# Shaping an antibody against a bacterial BRCT domain

An arginine, with its long, positively charged side chain, sits in a loop at the site we are studying on a bacterial BRCT domain-containing protein. Our binder is an antibody Fv, with each chain numbered sequentially. All structures and outcomes here come from computation, and none has been measured.

Target: MKQLGIEPKGEKISAKTRAQLAFAGKTFVLTGTLPSMTREEASAKIEALGGRVTGSVSKKTDYVLAGSEAGSKLEKAKELDVKIIDEAEFRKML

Starting design: VH: EVKLLESGPGLVQPSQTLSLTCTVSGFSVSRYIVSWVRQPPGKGLEWIAAILPLDVEAYNSALKSRLSINRDTSKSQVFLKMNSLQTEDTAIYFCTRQFNVDSPPYWGPGTMVTVSS VL: DIQMTQSPPSLSASLGDKVTITCQASQDVRHWLAWYQQKPGKAPRQLIRYADELGLGTPSRFSGSGSGRDFSFSISNVASEDIASYYCLQENPPGTFGAGTKLEIK

Co-folded model of the target and the binder:
């Protein structure tokens, strides 16, 4: 099973020979400041692998990707029992 | 205001290559998923291809050997090529932007492509 | 590719009826399913997103439900302006439309 590597701007990753992208059907909410990537970079990686980024945490949310100084979205994730991951965990899923 | 507009050749012959352009305004083609959907006359909708952020490409598996999609962000355009056209490829071709976060989807009006000798 | 089985292929309804259309996915698509309305000669219009959320400007008599593999779309109080074809779309790339349902009013 190949793991798709996603580099910064300019990389092309084709799904032509594979059945599904790694984040197909997965919904993320981003909150706080990530150590080594911007929210825009994280969003692009998520969407490039078939995921979606939404602005609000709900029971449909698969992951909250939380950085430092995460606010009310992190509290909502705890309330709804939504899985919370940090950037290191996120990178292992790429 | 978000808009998408398809342009293409109208009439083409079998075995030729179809080239379609989706020209957009009101958003960056590099930040949204732009897809192509076709509809043969009197038939249903068929999803055929998309280009995702970071230039990731996805294709309908039945058509993938004949398709390529790419974009030019500086021109605000997405392109679709389809090789080895057959009469069954006659359809209205739409480009569409999938929704993102708090933004709804948008569709072009479509462009008719007729494949006929 | 994920297959979408949409039923029924056509419906005939009276004004004021409630109608229901279903889609079944061959794989789990979670909530990434939309419902589209298409009137003759027009581009499709999204009525429902995320399986059950009304799109912008969608009248509340339209509704969607389901998750995973089994989805339903309903129109309560069918009106003459609802004459159209209806399609589900699963949105995990590569996307897949259902075959469509043509709604006619008696």
């Amino acid at each position: 099973m190949k793991q798709l590597g996603i580099e910064p701007k300019g990389e092309k990753i084709s799904a032509k020979t594979r059945a599904q992208l790694a984040f197909a059907g997965k919904t993320f909410v981003l909150t706080g400041t990530l150590p080594s990537m911007t929210r825009e970079e994280a969003s692009a990686k998520i969407e490039a692998l078939g995921g979606r980024v939404t602005g609000s945490v709900s029971k449909k949310t698969d992951y909250v990707l939380a950085g430092s100084e995460a606010g009310s979205k992190l509290e909502k994730a705890k309330e709804l029992d939504v899985k919370i991951i940090d950037e290191a965990e996120f990178r292992k899923m790429l | 205001e978000v808009k998408l507009l398809e342009s293409g050749p109208g009439l083409v012959q079998p075995s030729q290559t179809l080239s379609l352009t989706c020209t957009v305004s009101g958003f960056s083609v590099s930040r949204y998923i732009v897809s192509w959907v076709r509809q043969p006359p009197g038939k249903g909708l068929e999803w055929i291809a998309a280009i995702l952020p970071l230039d990731v490409e996805a294709y309908n598996s039945a058509l993938k050997s004949r398709l390529s999609i790419n974009r030019d962000t500086s021109k605000s355009q997405v392109f679709l090529k389809m090789n080895s056209l057959q009469t069954e490829d006659t359809a209205i071709y739409f480009c569409t932007r999938q929704f993102n976060v708090d933004s709804p989807p948008y569709w072009g009006p479509g462009t008719m492509v007729t494949v006929s000798s | 590719d994920i297959q979408m089985t949409q039923s029924p292929p056509s419906l005939s309804a009276s004004l004021g009826d409630k109608v229901t259309i279903t889609c079944q996915a061959s794989q789990d698509v979670r909530h990434w399913l939309a419902w589209y309305q298409q009137k003759p000669g027009k581009a499709p219009r999204q009525l429902i997103r995320y399986a059950d959320e009304l799109g912008l400007g969608t009248p509340s008599r339209f509704s969607g439900s389901g998750s995973g593999r089994d989805f339903s779309f309903s129109i309560s109080n069918v009106a003459s302006e609802d004459i159209a074809s209806y399609y589900c779309l699963q949105e995990n790339p590569p996307g897949t439309f259902g075959a469509g349902t043509k709604l006619e009013i008696k």

That arginine is target R52, and light-chain W32 initially lies against it. Nearby, light-chain D52 and E53 form salt bridges with target K60, while the heavy-chain CDR-H2 loop rests on target A44, E47 and A48. Each candidate mutates the current lead, initially the starting design, and is compared with it.

## CDR-H2 and the light-chain rim

What would you predict heavy-chain V56I with light-chain H31D does to target engagement? It probably weakens it greatly. Heavy-chain V56 nestles against target I13 and A48, and light-chain H31 against target K60. The candidate cannot be placed reliably on the target, and neither mutation can be blamed alone.

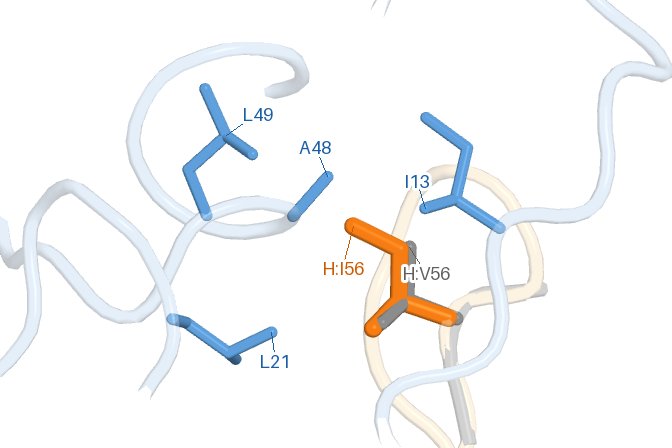
Heavy-chain V56I overlaid on the lead's pose near target I13 and A48, with the old side chain gray, the new orange and target residues blue. Dashes in these pictures mark polar contacts in a single prediction; the description keeps to bonds found in a majority of the models.

What is the net effect of heavy-chain D55Y? A predicted loss in binding. The CDR-H2 aspartate only grazes target E11, and tyrosine merely grazes G10 and E11. The ring finds little to grip, but these contacts do not explain the decline.

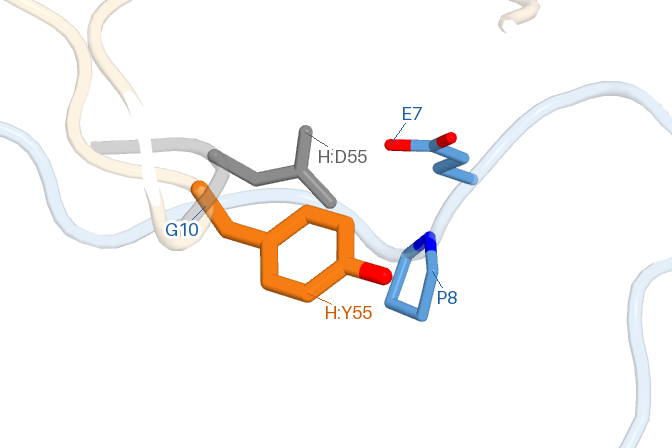
Heavy-chain D55Y near target E7, P8 and G10.

Is binding stronger or weaker with light-chain R30K/D52L? Much weaker, in the prediction, with no dependable binding pose. Light-chain R30 forms a salt bridge with target D62, and light-chain D52 with target K60. Lysine keeps the first charge, but leucine erases the second, a plausible though unisolated cost.

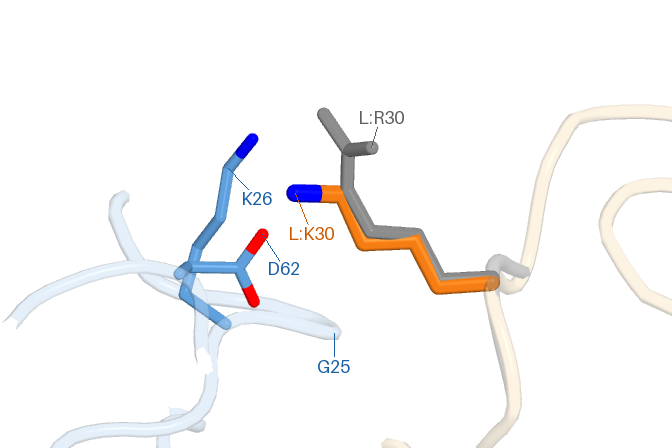
Light-chain R30K overlaid on the lead's pose near target K26 and D62.

If the lead acquires heavy-chain V56Y, which way does binding move? Sharply downward, most likely, and the complex becomes uncertain. Valine's place against target I13 and A48 may be too tight for a ring, which would also fit the earlier isoleucine result.

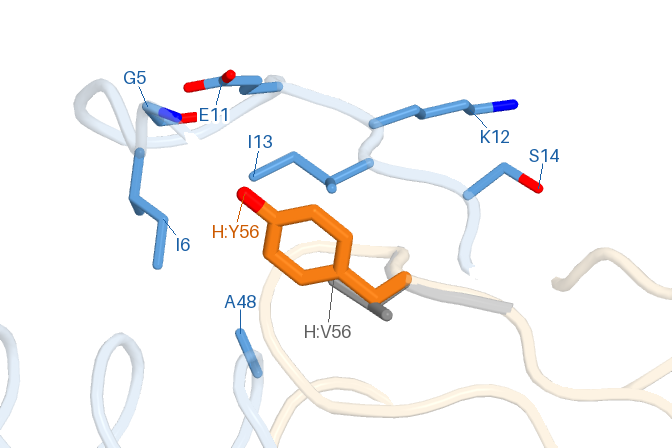
Heavy-chain V56Y overlaid on the lead's pose near target I13 and A48.

Is heavy-chain D55Y/Y59D a gain, a loss or neutral? A large predicted loss, again without a trustworthy pose. Heavy-chain D55 only brushes target E11, and heavy-chain Y59 has no consistent target contact. Since D55Y alone costs less, Y59D seems to add harm, for reasons the contacts leave open.

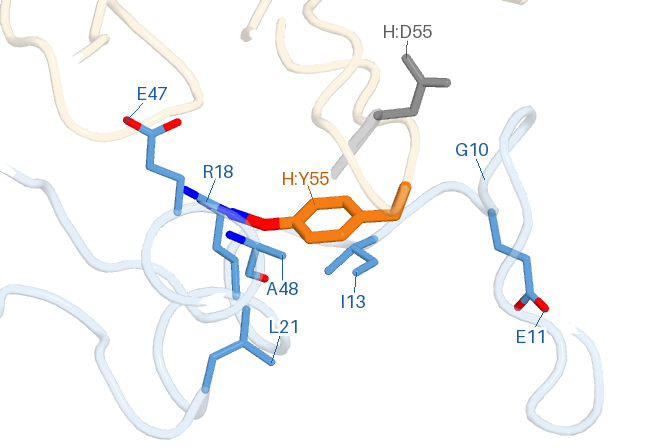
Heavy-chain D55Y near target G10, E11 and I13.

## CDR-H2, CDR-H3 and the target's backbone

Does heavy-chain E57Q/V101G give better affinity than the lead has? Yes, far better predicted affinity. Heavy-chain E57 hardly reaches target I13, whereas glutamine lies along K12 and makes backbone-to-backbone hydrogen bonds with E11 and I13. In CDR-H3, V101 rests on target T54 and G55, whereas glycine bonds to the backbone of V53 and G55.

Shedding a charge and a branched side chain may let both loops approach more closely, though their shares are unknown. Heavy-chain R31, Y32 and I33 also gain contacts with target E41, E40 and E47, respectively. This candidate becomes the current lead.

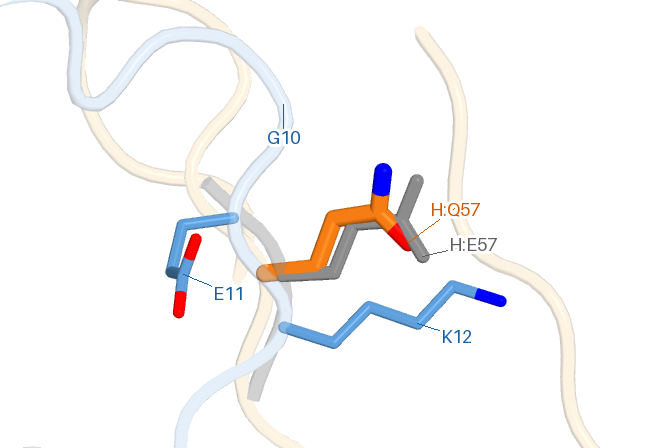
Heavy-chain E57Q near target G10, E11 and K12.

What consequence would you expect from heavy-chain D55S? Probably weaker engagement. Aspartate skims target K9, G10 and E11, while serine hydrogen-bonds to E7 and the G10 backbone. However, heavy-chain L54 and V56 lose their hold on target P8 to G10, so the new bonds may come at the neighbours' expense.

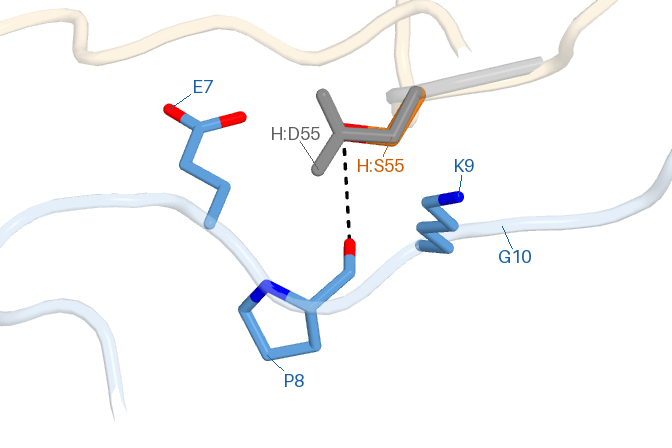
Heavy-chain D55S near target E7, P8, K9 and G10.

What net effect follows from heavy-chain Q57Y/G101V? A large loss in predicted binding. Tyrosine covers target K12 to S14, and its backbone partners shift from E11 and I13 to I13 and A15. Valine leans on target V53 and T54 without glycine's backbone bonds. The heavy-chain Y32 and I33 contacts also vanish, and either mutation could be responsible.

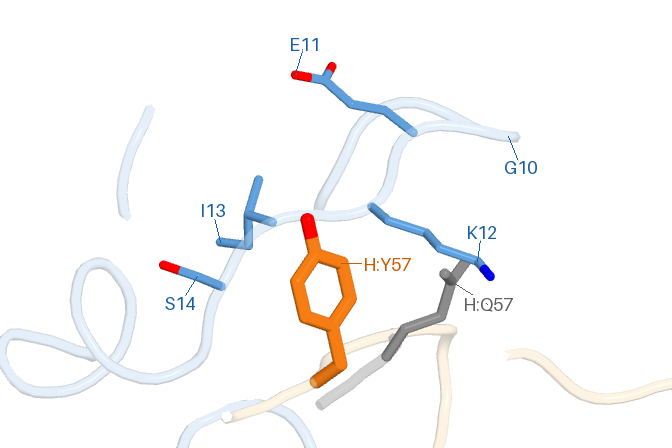
Heavy-chain Q57Y near target E11, K12, I13 and S14.

## Around the acidic helix

Stronger or weaker with heavy-chain N100D? Neither; predicted binding is about equal, and the lead stays. The CDR-H3 asparagine's hydrogen bond to target E47 gives way to two neighbouring negative charges, and heavy-chain R31, Y32 and I33 lose helix contacts. Light-chain W32 gains contact with target K26, but why the result is flat remains unclear.

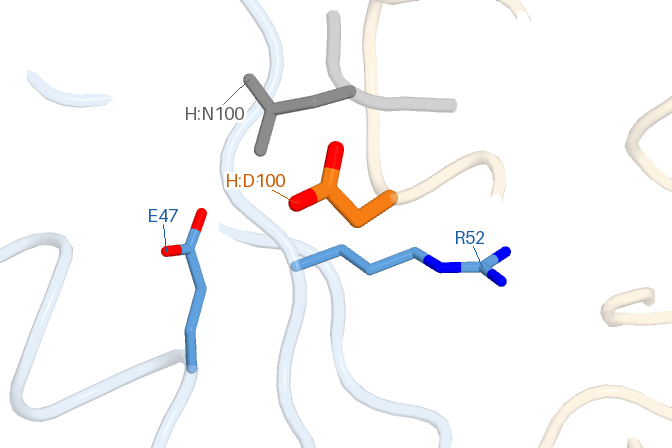
Heavy-chain N100D near target E47 and R52.

Where would binding go with heavy-chain P53W? Steeply downward, most likely, with no reliable placement on the target. This CDR-H2 proline sits against target A44 and E47. Tryptophan may be too bulky there, and the loop may need proline's rigidity.

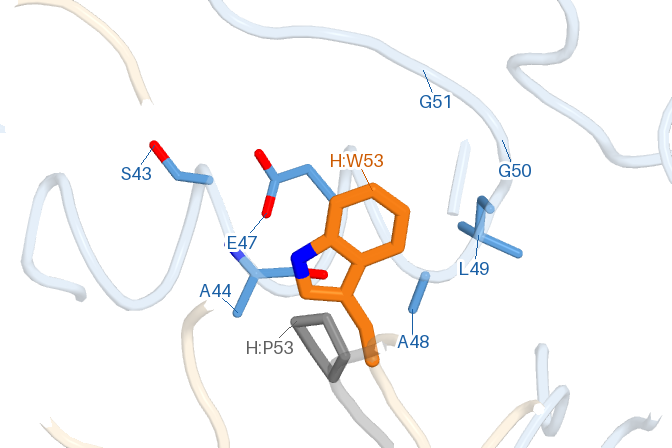
Heavy-chain P53W overlaid on the lead's pose near target A44 and E47.

Would you call heavy-chain Q57K a gain, a loss or neutral? A predicted loss. Lysine keeps the backbone bonds to target E11 and I13 but gives up glutamine's packing on K12, perhaps because two lysines repel. Heavy-chain L54 and A58 also lose contact with target K9 and I13.

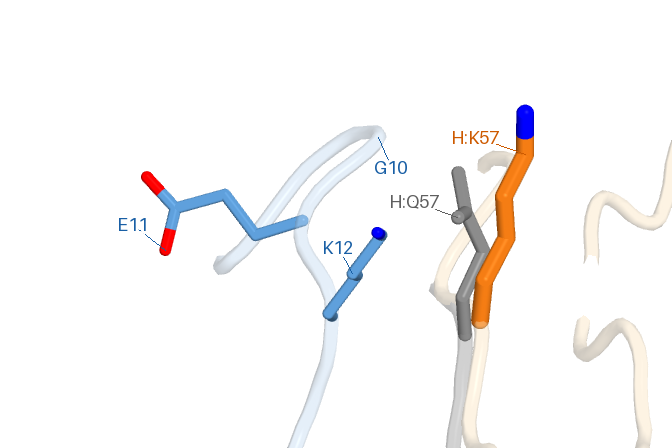
Heavy-chain Q57K near target G10, E11 and K12.

Does heavy-chain N100R improve affinity over the lead? Yes, it is predicted to. Asparagine's hydrogen bond to target E47 becomes a salt bridge, and the longer side chain also lies against S43 and V53. Since aspartate was tolerated, reach may matter alongside charge. Light-chain N92 loses target R18, yet this candidate takes over as the current lead.

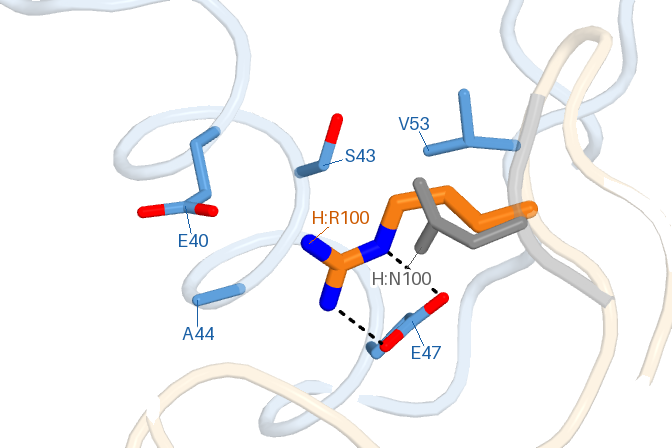
Heavy-chain N100R near target S43, E47 and V53.

How would you expect heavy-chain P53L to affect engagement? It probably becomes much weaker. Proline now touches target A44, while leucine touches both A44 and E47. But the antibody shifts, and heavy-chain R31 and Y32 lose target E41 and E40. As with tryptophan, a larger residue seems to disturb the fit.

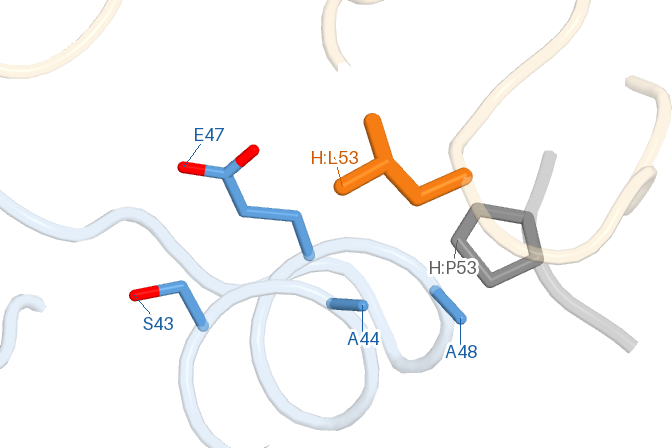
Heavy-chain P53L near target A44, E47 and A48.

## The arginine loop and its neighbours

What is the net result of light-chain R30N/E91Y? A loss in modelled binding. Light-chain R30 rests on target G25, and asparagine hydrogen-bonds to that backbone instead. In CDR-L3, E91 forms a salt bridge with target R52, which tyrosine scarcely reaches. The pose shifts and heavy-chain F99 also leaves R52, so loosening that grip is a plausible cause.

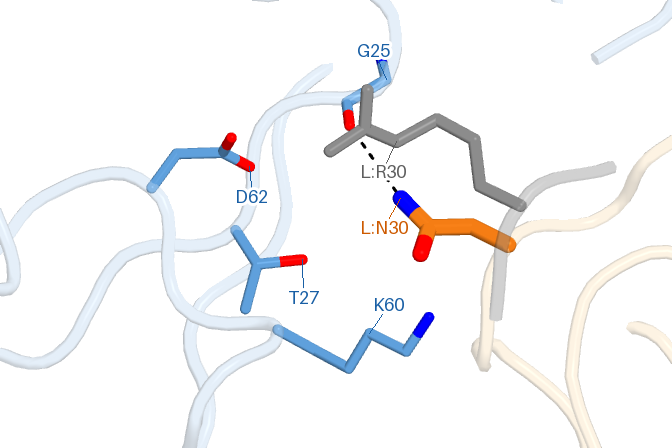
Light-chain R30N near target G25, T27 and D62.

Does heavy-chain P53L/R100M bind more strongly or more weakly? Far more weakly, by prediction. Leucine again touches target A44 and E47, and the contacts with E40 and E41 again disappear. Methionine touches E47 but lacks arginine's salt bridge and its reach to S43 and V53. P53L is already very costly alone, so methionine's share is unknown.

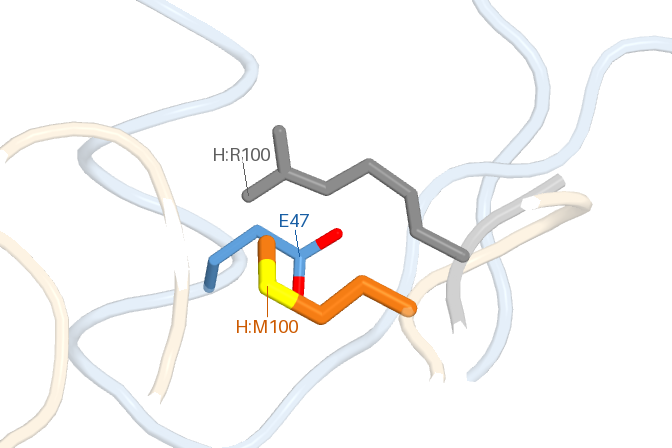
Heavy-chain R100M near target E47.

Suppose the lead takes on heavy-chain L54I/D102A: which way does binding go? Far downward, most likely. Isoleucine keeps leucine's contact with target A48. In CDR-H3, alanine loses aspartate's salt bridge to target K73 and only brushes G55. That loss may matter, but so may isoleucine's different branching.

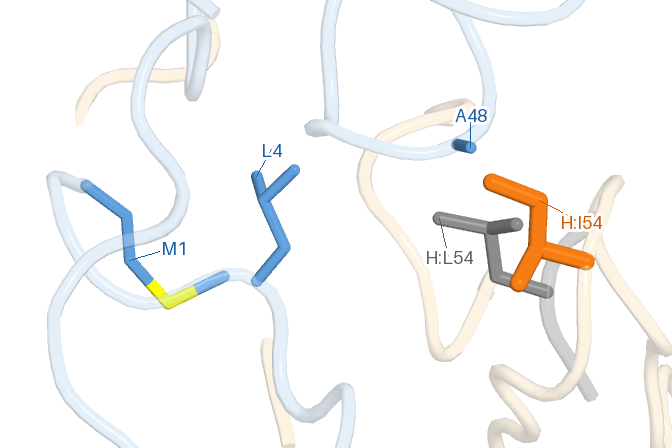
Heavy-chain L54I near target M1, L4 and A48.

Gain, loss or neutral for light-chain W32Y/E53S? A computed loss. In CDR-L1, tyrosine keeps tryptophan's packing on target G25 and R52, drops G51, and hydrogen-bonds to T27 and the G25 and K26 backbone. Serine loses glutamate's faint contact with target S56 and K60. Removing a negative charge near K60 may hurt, but the contacts do not settle it.

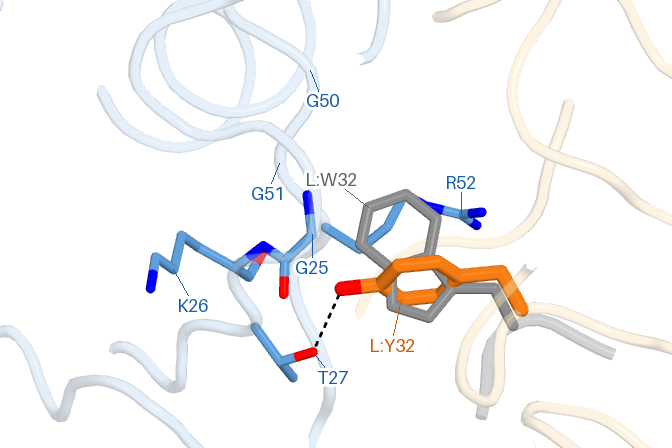
Light-chain W32Y near target G25, K26, T27 and R52.

Does light-chain H31F/W32F offer better affinity than the lead? Yes, better predicted affinity. Light-chain F31 keeps histidine's contact with target K60 and adds T27. Light-chain F32 keeps G25 and R52 while trading G51 for T27. Nonpolar rings may suit T27's methyl group and the hydrocarbon stems of K60 and R52, though neither mutation is tested alone. Heavy-chain D102 loses its bridge to target K73, so that bridge appears dispensable here. Both mutations are kept.

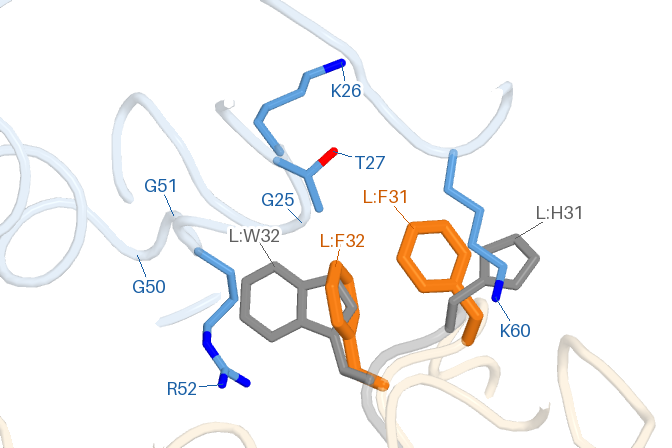
Light-chain H31F/W32F near target G25, T27, R52 and K60.

## What this target asks of a binder

The best design overall carries heavy-chain E57Q/N100R/V101G and light-chain H31F/W32F. Its interface is modelled confidently, and its predicted binding far exceeds the start's.

Final design: VH: EVKLLESGPGLVQPSQTLSLTCTVSGFSVSRYIVSWVRQPPGKGLEWIAAILPLDVQAYNSALKSRLSINRDTSKSQVFLKMNSLQTEDTAIYFCTRQFRGDSPPYWGPGTMVTVSS VL: DIQMTQSPPSLSASLGDKVTITCQASQDVRFFLAWYQQKPGKAPRQLIRYADELGLGTPSRFSGSGSGRDFSFSISNVASEDIASYYCLQENPPGTFGAGTKLEIK

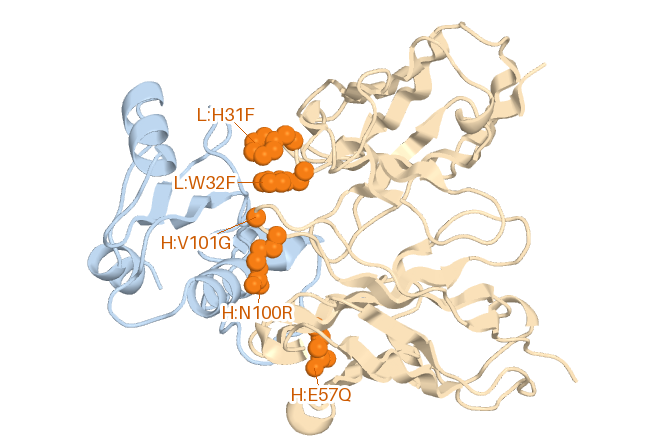
The final complex, with the target pale blue, the binder pale orange and changed side chains as orange spheres.

On the heavy chain, the predictions favor neutral Q57 together with tiny G101, pairing with the target's backbone at E11/I13 and V53/G55. The acidic helix suits long, positive side chains, with heavy-chain R100 meeting target E47 and heavy-chain R31 meeting E41. Compact heavy-chain P53 and V56 cover target A44 and I13.

On the light chain, they favor the F31/F32 pair over target T27, K60 and R52. The salt bridges from light-chain R30 to target D62, and from light-chain D52 and E53 to target K60, remain in place.

The predictions disfavor extra bulk at heavy-chain 53 or 56, lysine at heavy-chain 57, and tyrosine or serine at heavy-chain 55. More tentatively, because the mutations came in pairs, they discourage removing the acidic residues at light-chain 52, 53 and 91.